# Minibinder variants against shikimate kinase

The target was shikimate kinase from Flavobacterium psychrophilum, an enzyme of aromatic amino acid biosynthesis. Its binding site spanned helices and loops, with hydrophobic patches among charged residues.

Target sequence: MKKIVLVGYMASGKTEIGKLLSKKVNLPFLDIDYLIEESLSKTVNEIFEEKGEVFFRKKEHEVFKNKINSKQSFILSLGGGTPCYAENHLFLQKDDVISIYLKGSVATLVDRLKMNKDKRPLLKNLANDELAEFVAKHLFDRNFYYSHCKYTIIIDDKSPFDIVEEIHKILF

Starting 78-residue minibinder: MNPYKYYEDEEAGNALFMVAFIVATREPTPEEKEFMRAYLRRYRRQLKAYLEEYPDDEDSDFARRDLRIVERLLKKVS

The binder's first helix lay against target F48, L122, L123, F134 and H138, while its second and third gathered around target V54. All structures were predicted, and the outcomes were computed from their interfaces rather than measured.

## 1. Positions 6 and 21

Y to I at position 6, with F to H at position 21, ranked lower than the starting sequence. Binder Y6 had only grazed target R120, whereas I6 nestled against M10, R120, L123 and F134. The smaller, more polar binder H21 lost target K137, and the pose shifted. Neither mutation could be blamed alone.

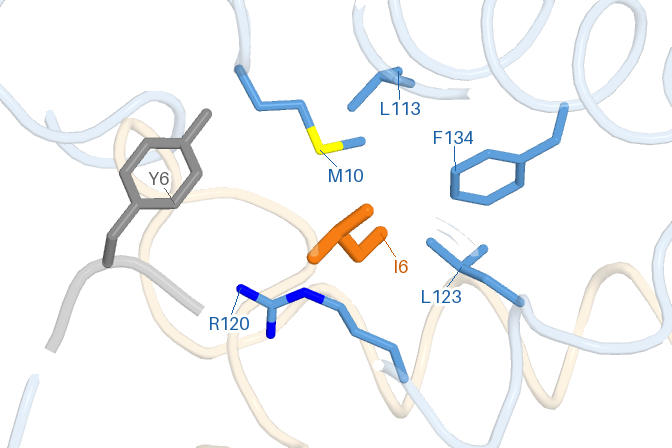
Y to I at position 6, with the old binder overlaid on the new pose: old side chain gray, new orange, and target M10, R120, L123 and F134 blue. Only one of the repeated predictions is pictured each time, with dashes for its possible hydrogen bonds; some don't hold up in repeat predictions, and the text doesn't count them.

## 2. Position 50

Y to F at position 50 left the ranking about the same. Both rings rested on target V54, F55 and K58, suggesting that the hydroxyl added little.

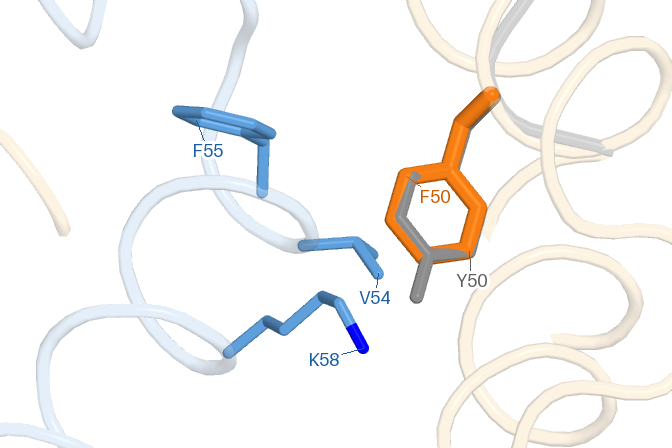
Y to F at position 50, beside target V54, F55 and K58.

## 3. Position 21

F to Q at position 21 was computed to be unfavorable. Phenylalanine had touched target E133, F134 and K137, but glutamine kept only F134. A flexible amide probably covered this aromatic ring and the neighboring side-chain carbons less well.

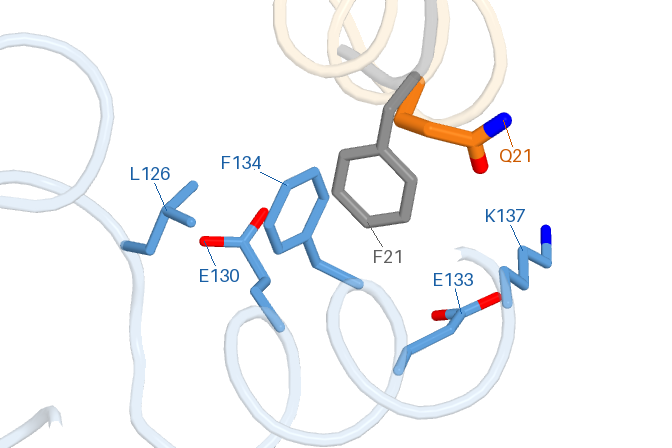
F to Q at position 21, near target E133, F134 and K137.

## 4. Position 9

D to G at position 9 came out roughly level with the parent sequence. Aspartate had no steady partner, and glycine merely brushed target D33, V44, N45 and F48, so there was apparently little to lose.

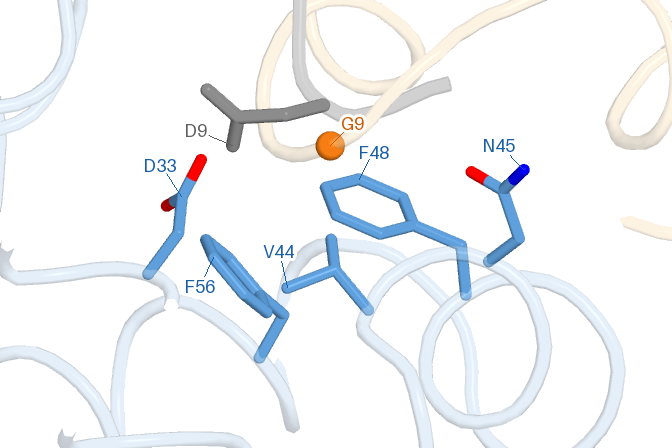
D to G at position 9, near target D33, V44, N45 and F48.

## 5. Position 9

D to R at position 9 was about equal to the parent sequence by the score. Unlike aspartate, arginine reached target D33 and V44, hydrogen-bonded to Y34 and formed a salt bridge with E37. The cost of ordering and desolvating it may have offset these gains.

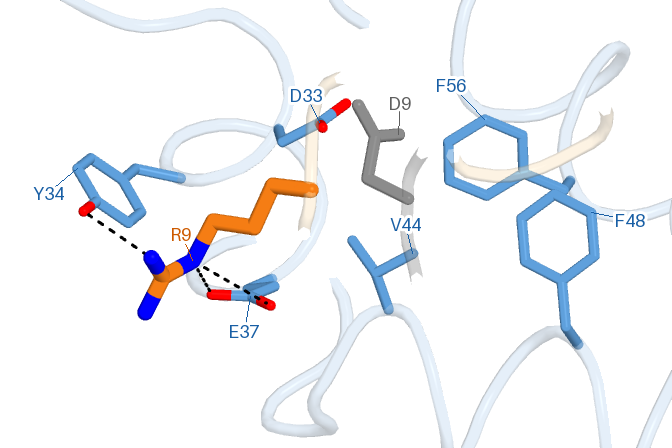
D to R at position 9, with target D33, Y34, E37 and V44.

## 6. Positions 26 and 62

Pairing R to H at position 26 with F to Y at position 62 put the variant far behind in the prediction. At binder position 26, a salt bridge to target E130 became a hydrogen bond. Binder Y62 kept target Y85 but lost V54 and R57, and the binder moved. Lost charge pairing, a poorly accommodated hydroxyl, or both could have been responsible.

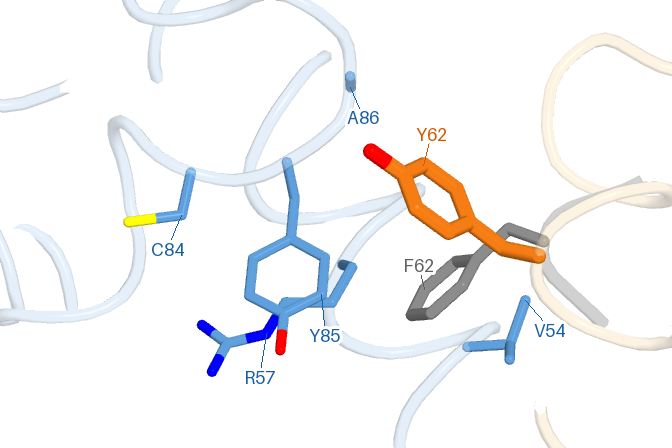
F to Y at position 62, among target V54, R57 and Y85.

## 7. Position 17

F to D at position 17 was computed to be about neutral. The ring had lain across target F134, K137 and H138. Aspartate touched only H138 but hydrogen-bonded to it, perhaps compensating along with a new salt bridge from binder E10 to target K14.

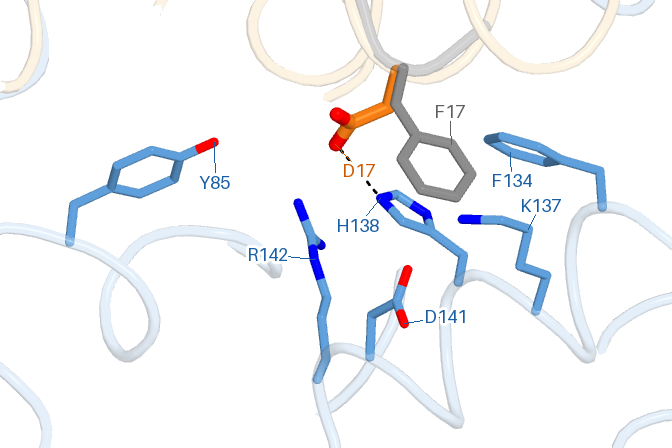
F to D at position 17, beside target F134, K137 and H138.

## 8. Position 7

Y to M at position 7 ranked higher, and this variant became the parent sequence. Tyrosine had skimmed target P121, and methionine made similarly faint contact with N45, P121 and L122. Elsewhere, binder E8 gained a salt bridge to target R120. The flexible side chain may have let the loop settle, but its own contacts did not explain the gain.

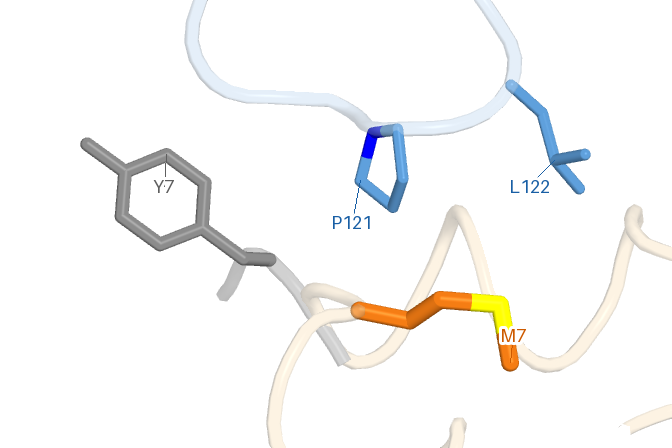
Y to M at position 7, near target P121 and L122, with the old binder overlaid on the new pose.

## 9. Position 14

With N to T at position 14, the ranking hardly moved. Threonine stayed against target H138 but lacked asparagine's hydrogen bond to R142, which therefore seemed dispensable.

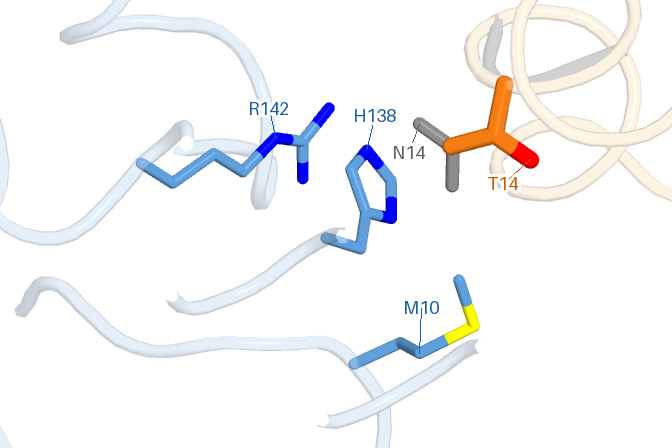
N to T at position 14, with target M10, H138 and R142.

## 10. Positions 9 and 59

D to P at position 9, with D to F at position 59, came out slightly ahead in the prediction, and both were carried forward. Proline kept contact with target V44 while removing a negative charge near D33 and E37. Binder D59 had scarcely reached the target, whereas F59 lay against its R57, K58, H61 and A86. Since other replacements at position 9 had been neutral, the new ring was a plausible contributor, though it was never tested alone.

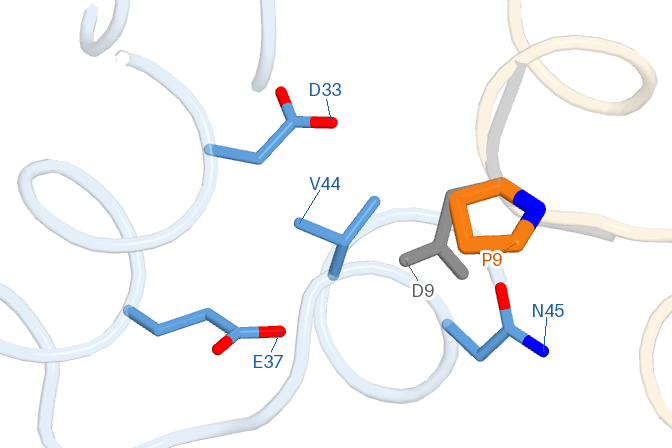
D to P at position 9, near target D33, E37 and V44.

## 11. Positions 17, 18, 21 and 62

A variant combining F to P at position 17, M to I at position 18, F to H at position 21 and F to L at position 62 was inferior by the score. Binder I18 retained methionine's partners, but P17 lost target K137 and D141, binder H21 lost target K137, and binder L62 lost target R57. The pose also changed. Reduced aromatic coverage or proline strain within the helix could have contributed.

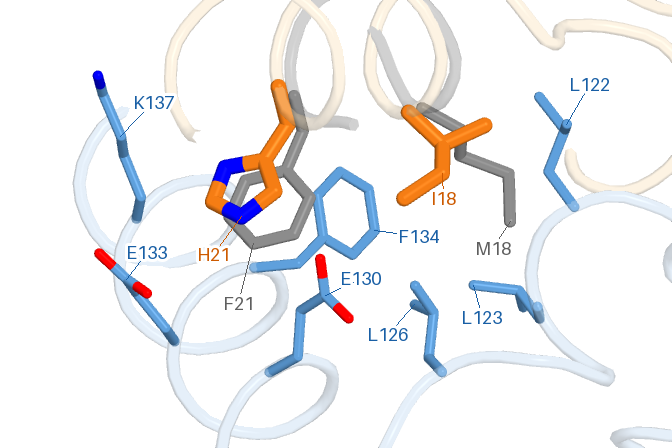
M to I at position 18 and F to H at position 21, with target L122, L123, E133 and F134.

## 12. Position 14

N to E at position 14 ranked alongside the parent sequence. Glutamate kept target H138 and replaced the hydrogen bond to R142 with salt bridges to R57 and R142. Losses elsewhere, including binder L47 against target V54, may have cancelled any benefit.

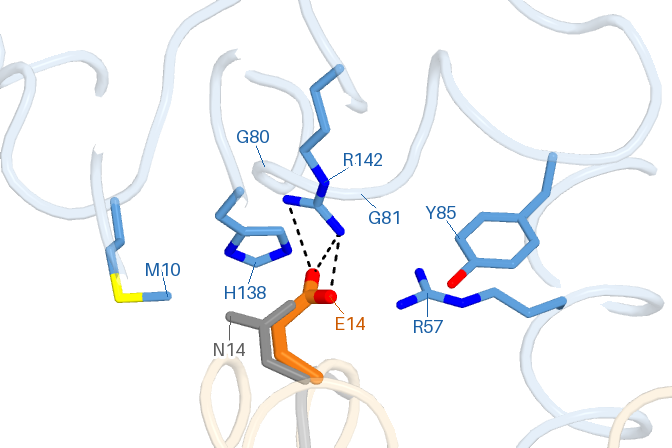
N to E at position 14, among target R57, H138 and R142.

## 13. Position 11

E to M at position 11 made no clear difference to the prediction. Methionine kept target R120, trading contact with P121 and a hydrogen bond to the L122 backbone for contact with M10 and L123. This looked like an even exchange of polar for hydrophobic interactions.

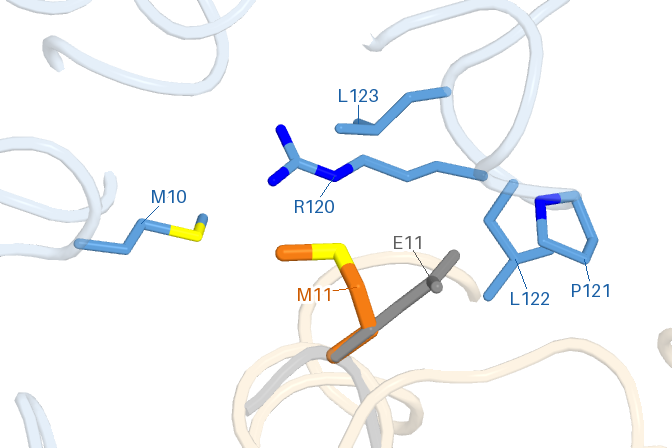
E to M at position 11, beside target M10, R120, L122 and L123.

## 14. Positions 8, 13, 21 and 42

Together, E to D at position 8, G to A at position 13, F to H at position 21 and R to L at position 42 were slightly superior by the score and were kept. Binder D8 formed a salt bridge with target R120, which glutamate had only grazed in the parent sequence. Binder A13 added contact with target F48 and may have steadied the helix. These gains possibly outweighed binder H21 losing target K137 and binder L42 losing arginine's bonds to target E49, but the effects could not be separated.

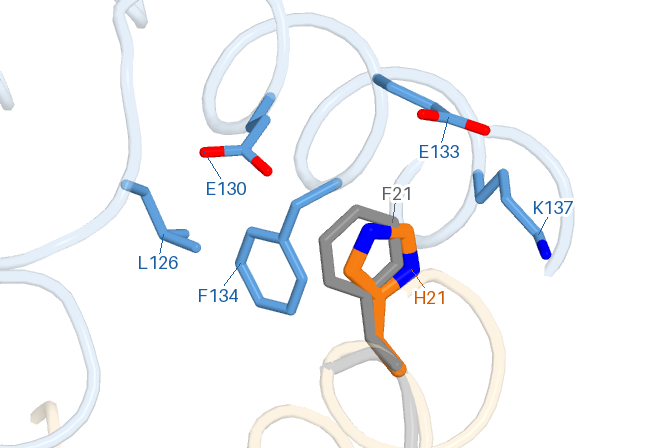
F to H at position 21, near target E133, F134 and K137.

## Final design and predicted preferences

Variant 14 was the best overall, ranking far higher than the start, with a confidently predicted interface.

Final sequence: MNPYKYMDPEEAANALFMVAHIVATREPTPEEKEFMRAYLRLYRRQLKAYLEEYPDDEFSDFARRDLRIVERLLKKVS

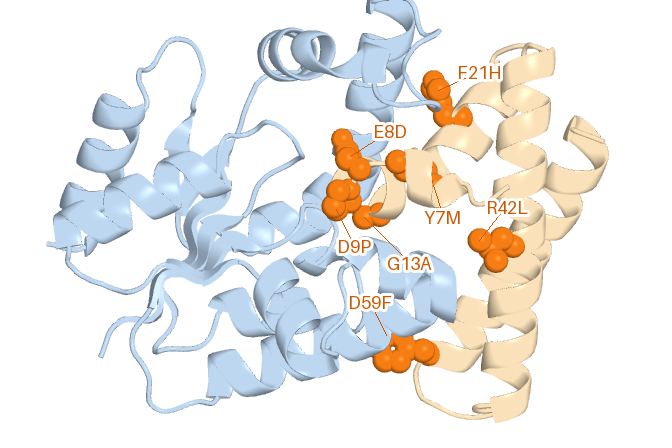
The final complex, with the target pale blue, the binder pale orange and side chains differing from the start as orange spheres.

The predictions favored a binder covering two largely hydrophobic regions. Binder M18, V19, F35 and M36 surrounded target L122, while binder L47, an aromatic residue at position 50 and F62 covered target V54. Methionine was preferred to tyrosine at binder position 7. Acidic D8, compact P9 and A13, and aromatic F59 were supported only in combinations. Binder positions 9, 11, 14 and 17 tolerated varied chemistry, and extra salt bridges did not reliably raise the ranking.

The predictions disfavored glutamine in place of the ring at binder position 21, facing target F134, while histidine there appeared in both higher- and lower-ranking combinations. Evidence from grouped mutations also favored keeping positively charged binder R26 beside target E130, retaining phenylalanine at position 62, and avoiding proline in mid-helix.